The target, a bacterial GIY-YIG domain-containing protein: MANRTYYVYLLSNKSGSVLYVGVTNDLQRRVLEHKSGYNPGSFTSRYKVHKLVWWEELPSPEEAIAREKQLKGGSRARKVQLIQAHNPQWLDLSQGWYD

The starting binder, a nanobody of 124 residues: QVQLVESGGGSVQAGGSLRLSCAASGSIIEVYRLAWFRQAPGKGREGVAVIHVYTYYADAVKGRFTISQDNAKNTLYLQMNSLKPEDTAMYYCAAGNLGSYISGLRSPEEYDYWGQGTQVTVSS

Co-folded model of the target and the binder:
């Protein structure tokens, strides 16, 4: 699939105290799954980690997986720096997607 | 705000090496797409090397130049080996917001923060 876009994204809980890193090829569907509790035993369902606070596009699955690993392996401070550089108000970037 | 300051430029004979450094006032490693650009007299800025997850190089510098970063020092580097007179240019460090990322070199308009530049002069 030469035309597919891949996404690495960050979710937070309401307060921003908990962060989650994910990768997907369908960001809108994946964020909806998190918000709806589609997988009720999952980390994001158990800790209410549903706010989309950052995402970026990558051109291949390999690069997206590598970026996901980089963010997961990095500090919370690095993820906070990324969010504050690009979404300083910590808005839910998916607002309006599911209306 | 991010402030970028390049250093390490100078004059060198063809075949020589230089290492450029880009120090940043704010965290840049893994937060921005980072790049080196260069501008020869009378020409536009052209991409030299980009790093974000993977690295990409202009054809003219492949195998001779290496972009790298040091998280502990919050510093971006460009190692330039086997220098040629056509490498003579002002070299700039740049940082761009992440978003719609396409692999390879990107145009200068996609970078938000720039250093003042450091001159590299290669004599034959």
């Amino acid at each position: 699939m030469a035309n597919r876009t891949y996404y690495v994204y960050l979710l937070s809980n309401k307060s921003g105290s908990v962060l989650y890193v994910g990768v997907t090829n369908d960001l809108q569907r994946r964020v909806l799954e998190h918000k709806s509790g589609y997988n009720p035993g999952s980390f994001t369902s158990r800790y209410k980690v549903h706010k989309l606070v950052w995402w970026e596009e990558l051109p291949s699955p390999e690069e997206a997986i590598a970026r996901e690993k980089q963010l997961k392996g990095g500090s919370r401070a690095r993820k906070v720096q990324l969010i504050q550089a690009h979404n300083p108000q910590w808005l839910d970037l998916s607002q309006g997607w599911y209306d | 705000q991010v402030q970028l300051v390049e250093s390490g430029g100078g004059s060198v004979q063809a075949g020589g090496s230089l290492r450029l450094s880009c120090a940043a006032s704010g965290s840049i490693i893994e937060v921005y797409r980072l790049a080196w650009f260069r501008q020869a007299p009378g020409k536009g800025r052209e991409g030299v090397a980009v790093i974000h997850v993977y690295t990409y190089y202009a054809d003219a510098v492949k195998g001779r130049f290496t972009i790298s970063q040091d998280n502990a020092k919050n510093t971006l580097y460009l190692q330039m080996n086997s220098l040629k007179p056509e490498d003579t240019a002002m070299y700039y460090c740049a940082a761009g917001n992440l978003g719609s990322y396409i692999s390879g070199l990107r145009s200068p308009e996609e970078y938000d923060y720039w250093g003042q530049g450091t001159q590299v002069t290669v004599s034959s």

The site included a helical surface running from the target's Glu62 to Leu71, another from Arg78 to His86, and a strand from Trp54 to Leu58, followed by Pro59. The nanobody, numbered sequentially along its chain, met the helices mainly with CDR1 and CDR2, and the strand mainly with CDR3. All structures and binding outcomes here were computed, and none came from an experiment. Each variant was built on, and compared with, the best design so far, called the incumbent.

The first variant was S27F/Y54I. In CDR1, Ser27 hydrogen-bonded to and packed against the target's Gln81, while Tyr54 in CDR2 rested on the target's Glu63. The pair was predicted to impair binding. No reliable pose emerged, and the loss of either the serine hydroxyl or the aromatic ring could have been responsible.

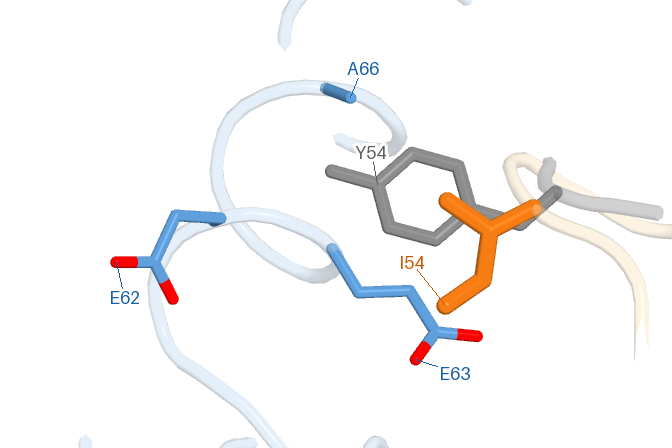
Y54I near the target's Glu62, Glu63 and Ala66, with the old side chain gray, the new one orange and target residues blue. Throughout, dashed lines are the polar contacts of just the one model drawn; the text counts only contacts that most of the models share.

I29L/Y54F again changed Tyr54, along with CDR1's Ile29, whose backbone hydrogen-bonded to the target's Arg78. Predicted binding stayed about the same. Phe54 packed on the target's Glu62, Glu63 and Ala66, but Leu29 held no consistent contact, and the binder's Glu30 let go of the target's Arg67 and Gln70. Gains and losses may have cancelled.

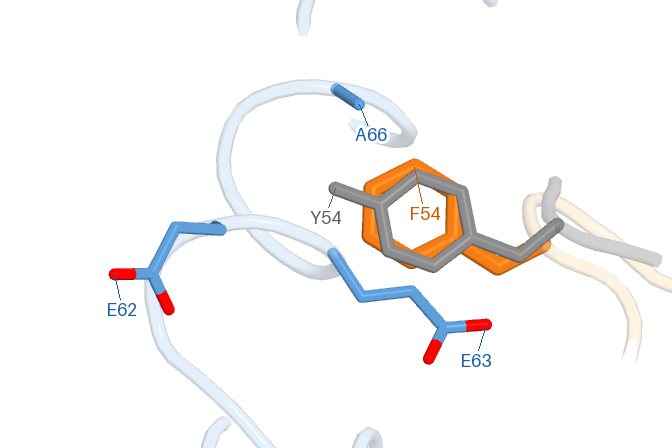
Y54F beside the target's Glu62, Glu63 and Ala66.

L98E altered a CDR3 leucine that lay against the target's Trp54 and Glu56. It was predicted to impair binding severely, and the complex could not be placed with confidence. A carboxylate here would probably face both poor solvation beside the tryptophan and repulsion from the glutamate.

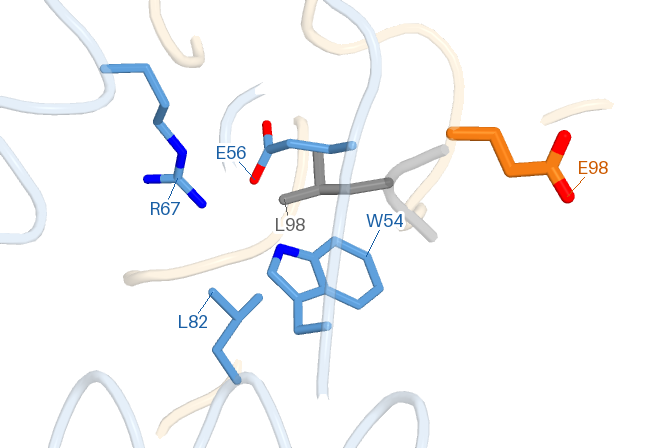
L98E, overlaid on the earlier pose, with the target's Trp54 and Glu56.

In CDR2, Val53 nestled against the target's Glu63, Ala66 and Arg67. With V53Q, predicted binding fell sharply. The pose was uncertain, but a long polar amide plausibly fitted badly where a compact hydrophobic group had covered the helix.

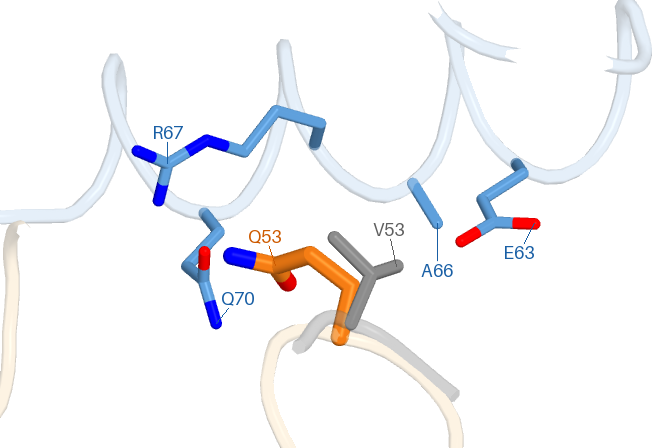
V53Q, overlaid on the earlier pose, with the target's Glu63, Ala66 and Arg67.

G99Y added a ring to a CDR3 glycine that made a backbone-to-backbone hydrogen bond with the target's Glu57. This was predicted to impair binding. No dependable pose showed why, though the rigid ring may have been awkward beside the strand.

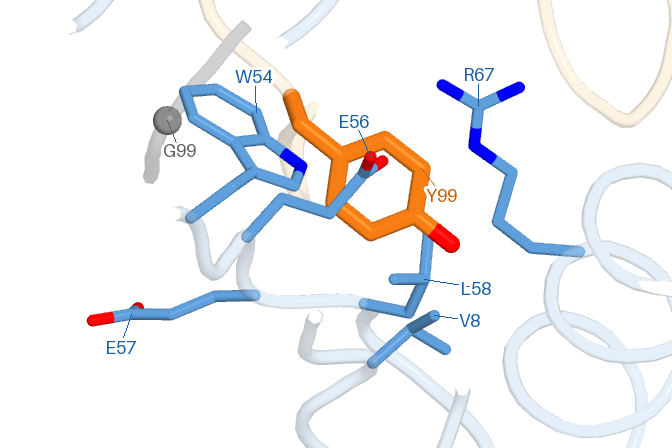
G99Y, overlaid on the earlier pose, near the target's Trp54, Glu56, Glu57 and Leu58.

L98I moved the branch point of the side chain touching the target's Trp54 and Glu56. The prediction was essentially unchanged. Isoleucine kept both contacts, suggesting that hydrophobic character mattered more than exact shape.

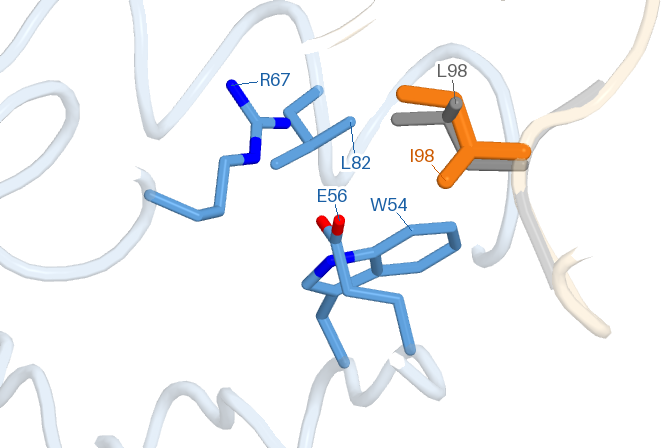
L98I with the target's Trp54 and Glu56.

Tyr32 in CDR1 packed on the target's His86, and Y32S cut it down to a serine. A large loss of binding was predicted, with no trustworthy pose. Serine presumably could not replace the broad surface that the ring had offered the histidine.

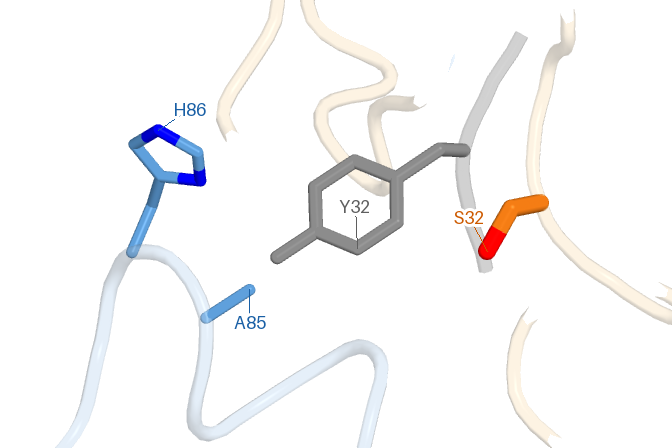
Y32S near the target's Ala85 and His86.

V53I/G99H enlarged both the valine on the target's Glu63, Ala66 and Arg67 and the glycine bonded to its Glu57. Together they were predicted to impair binding, and the pose was unresolved. Crowding at either position was possible, but the two effects could not be separated.

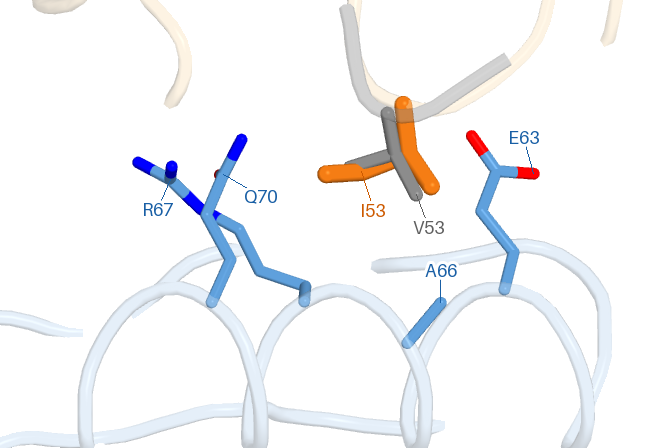
V53I with the target's Glu63, Ala66 and Arg67.

Next came E30M/Y101H. Glu30 in CDR1 hydrogen-bonded to the target's Gln70, packed on it, and bonded through its backbone to Arg67. Tyr101 in CDR3 only grazed the target's Glu57, Leu58 and Glu63. The variant was predicted to bind less well and had no settled pose. Removing a negative charge near target arginines may have contributed, as may shrinking the ring.

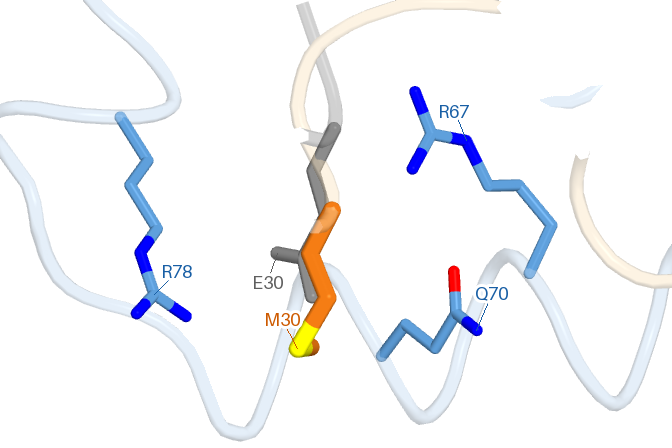
E30M near the target's Arg67, Gln70 and Arg78.

Y32F removed only the hydroxyl from the ring lying on the target's His86. It was predicted to impair binding, again without a convincing pose. The hydroxyl seemed to matter as well as the ring, although the starting contacts did not explain why.

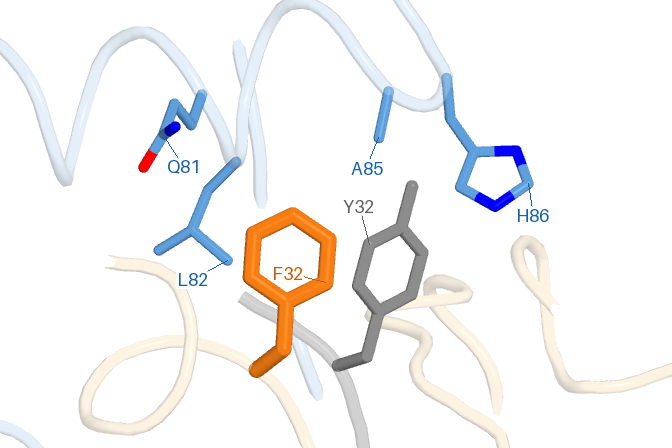
Y32F with the target's Leu82, Ala85 and His86.

Y101F made the same chemical change to the tyrosine brushing the target's Glu57, Leu58 and Glu63. Predicted binding hardly moved. Phe101 settled on the target's Leu58 and Pro59, nonpolar partners that apparently had no need of a hydroxyl.

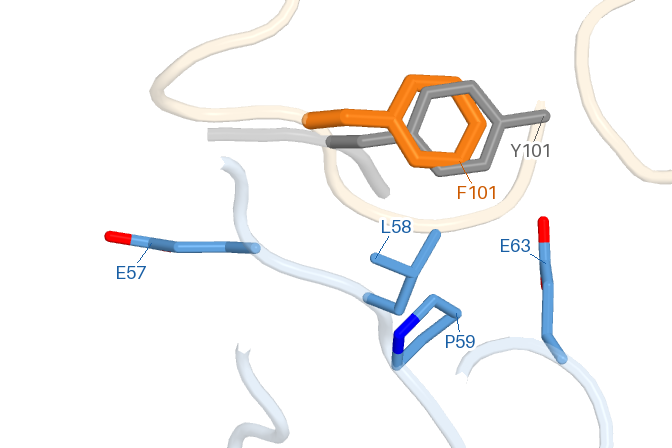
Y101F beside the target's Glu57, Leu58, Pro59 and Glu63.

E30Q/L98M neutralized the glutamate contacting the target's Arg67 and Gln70, and unbranched the leucine on its Trp54 and Glu56. These modest-looking mutations were predicted to impair binding greatly. With the pose in doubt, lost charge and a more flexible side chain both remained candidate causes.

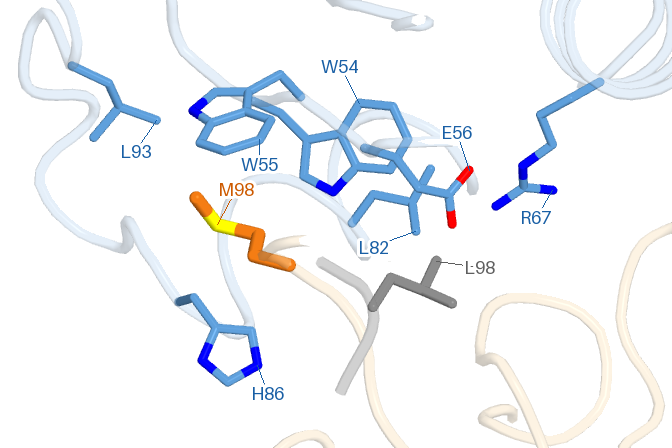
L98M near the target's Trp54, Trp55 and Glu56.

His52 in CDR2 hydrogen-bonded to the target's Glu56 and packed on Arg67. H52F/G99K replaced it, along with the glycine paired with the target's Glu57. Predicted binding was far weaker, and no firm pose was found. Phenylalanine could not supply the histidine's side-chain hydrogen bond, a plausible cost, but the lysine's share was unknown.

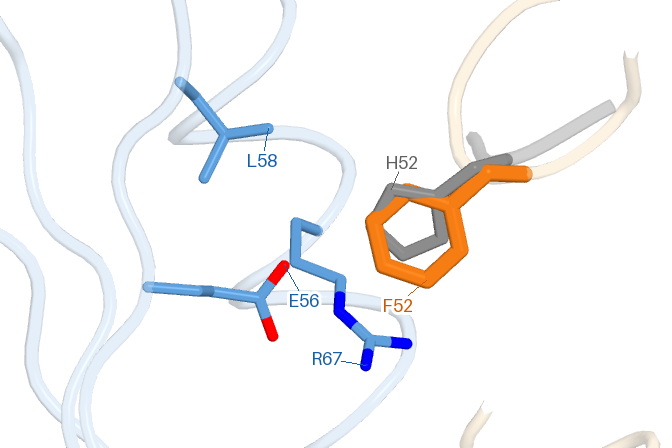
H52F, overlaid on the earlier pose, with the target's Glu56, Leu58 and Arg67.

Y56N shortened a CDR2 tyrosine that hydrogen-bonded to the target's Glu63. The predicted result was a steep drop in binding, with an uncertain pose. Asparagine can also donate hydrogen bonds, but it probably lacked the reach.

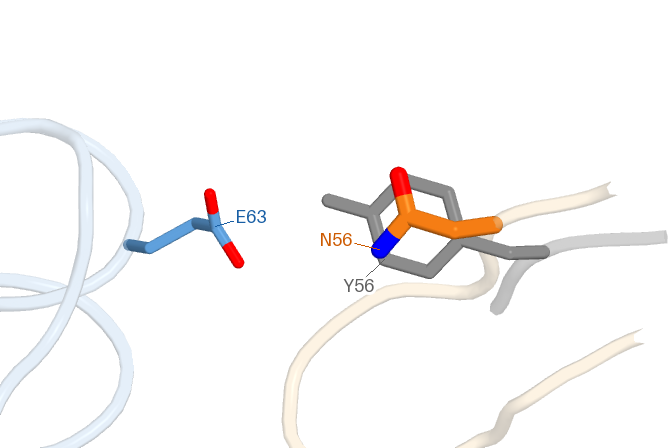
Y56N with the target's Glu63.

V31A/G99R combined mutations in CDR1 and CDR3. Val31 packed on the target's Gln81 and Leu82 and hydrogen-bonded through its backbone to His86, while Gly99 paired with the target's Glu57. The variant was predicted to improve binding greatly and became the incumbent.

Ala31 kept the bond to His86 but gave up the valine's packing, and the binder's Ile28 now lay on the target's Gln81. Arg99 packed on the target's Trp55, and the backbone bond to Glu57 passed to the binder's Leu98. The binder's Ile29 lost its bond to Arg78, and Glu30 left Gln70. The smaller alanine may have let CDR1 reseat while arginine added contact along the strand, but neither mutation was tested alone. Evidently position 99 could accommodate a large side chain in this setting.

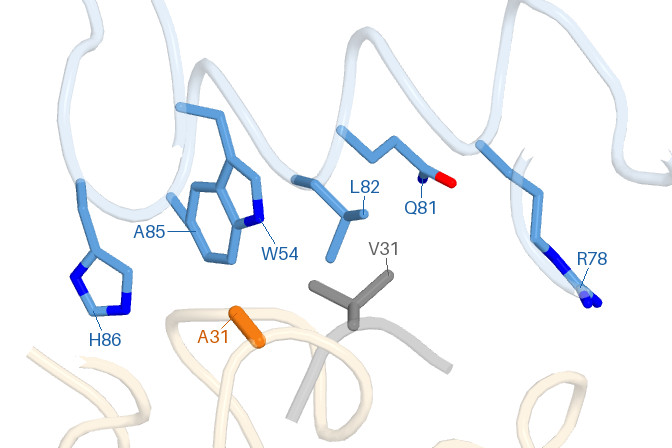
V31A among the target's Trp54, Gln81, Leu82 and His86.

On this background, L98V shortened the leucine that packed on the target's Trp54 and Glu56 and shared a backbone bond with Glu57. No real change in binding was predicted. Valine retained these contacts, although the binder's His52 stopped packing on the target's Arg67. A branched hydrophobic residue again seemed sufficient.

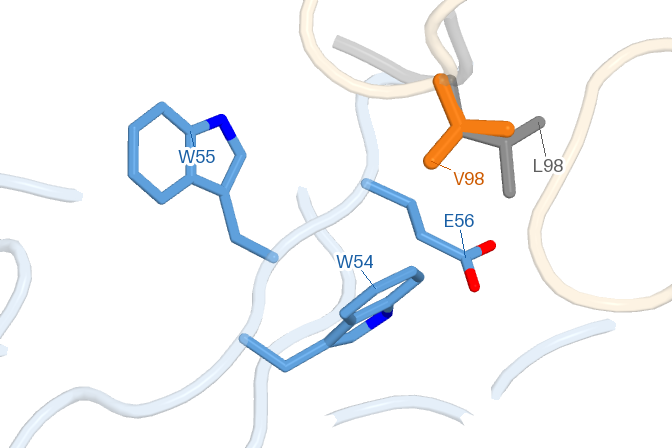
L98V beside the target's Trp54, Trp55 and Glu56.

S27T added a methyl group to a serine that by now only skimmed the target's Ala85. Predicted binding remained level. Threonine touched Ala85 just as lightly, consistent with a position at the rim of the interface.

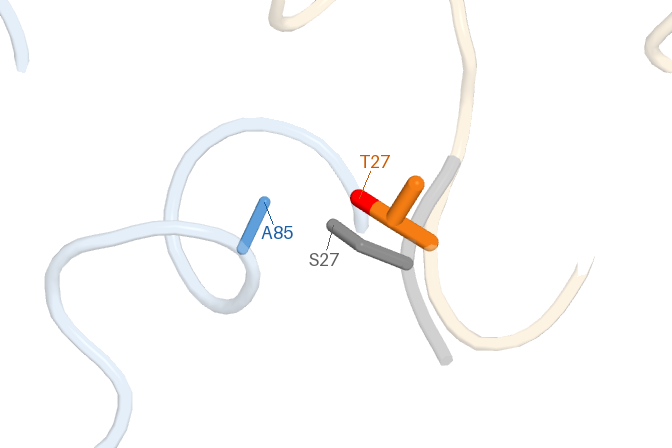
S27T near the target's Ala85.

I28T put a smaller, polar side chain in place of the CDR1 isoleucine packed on the target's Gln81 and Leu82. It was predicted to improve binding and was carried forward. Thr28 kept both contacts, while the binder's Glu30 gained a salt bridge to the target's Arg67 and packing on Arg67 and Leu82. The benefit was therefore perhaps indirect, with less bulk letting a nearby residue engage.

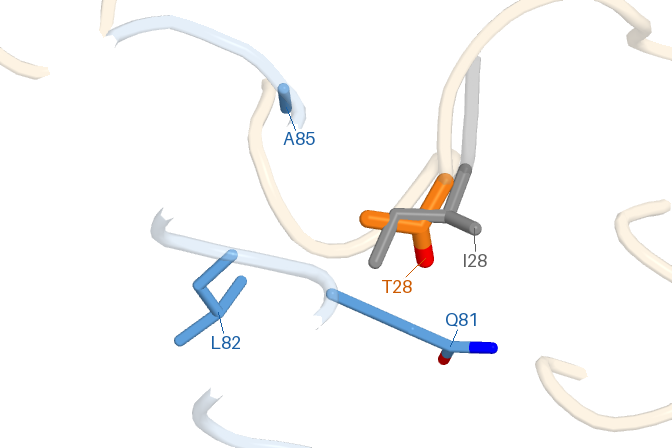
I28T with the target's Gln81, Leu82 and Ala85.

S100P/S103I replaced two CDR3 serines, the first just touching the target's Glu57 and the second packed on its Pro59. The combination was predicted to impair binding. Pro100 remained marginal and Ile103 found no lasting contact. The binder's Arg99 and Tyr101 gained contacts with the target's Glu57, but Tyr101 lost a hydrogen bond it had been making to the target's Glu63. These losses may have outweighed the gains.

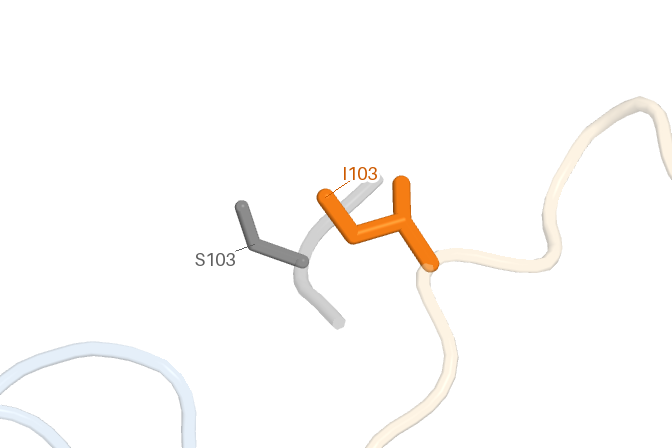
S103I, with the old binder overlaid on the new pose and no target residue close enough to draw.

The best design overall carried I28T/V31A/G99R. It had a confidently modelled interface and was predicted to bind far better than the starting nanobody.

Its sequence: QVQLVESGGGSVQAGGSLRLSCAASGSTIEAYRLAWFRQAPGKGREGVAVIHVYTYYADAVKGRFTISQDNAKNTLYLQMNSLKPEDTAMYYCAAGNLRSYISGLRSPEEYDYWGQGTQVTVSS

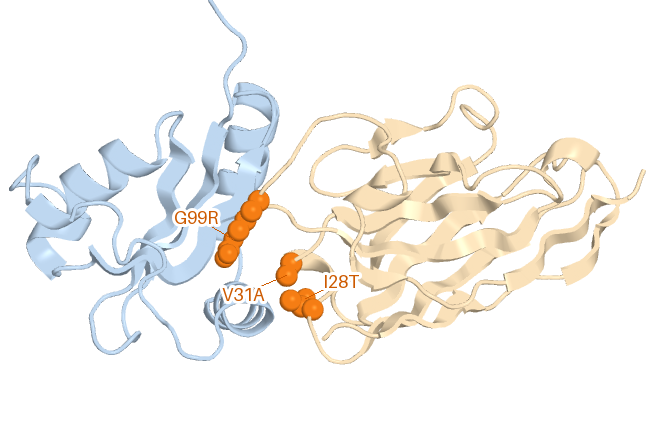
The final complex, with the target pale blue, the binder pale orange and side chains that differ from the start as orange spheres.

Along this target's strand, the predictions favored a branched hydrophobic residue at binder position 98, against the target's Trp54 and Glu56, with backbone pairing to Glu57. Arg99, introduced together with Ala31, packed on the target's Trp55 and hydrogen-bonded to its backbone. An aromatic residue at 101 and serine at 103 covered the target's Pro59.

On the helices, they favored compact residues at binder positions 28 and 31, with Glu30 forming salt bridges to the target's Arg67 and Arg78. Tyrosine was preferred at 32, against the target's His86, and at 56, reaching its Glu63. Val53 and an aromatic residue at 54 covered the helix around that glutamate, while His52 bonded to the target's Glu56.

The clearest things to avoid, by these predictions, were an acid at binder position 98, glutamine at 53, tyrosine at 99, and trimming Tyr32 or Tyr56. Replacing Glu30 or His52 also looked unfavorable, though that evidence came only from paired mutations.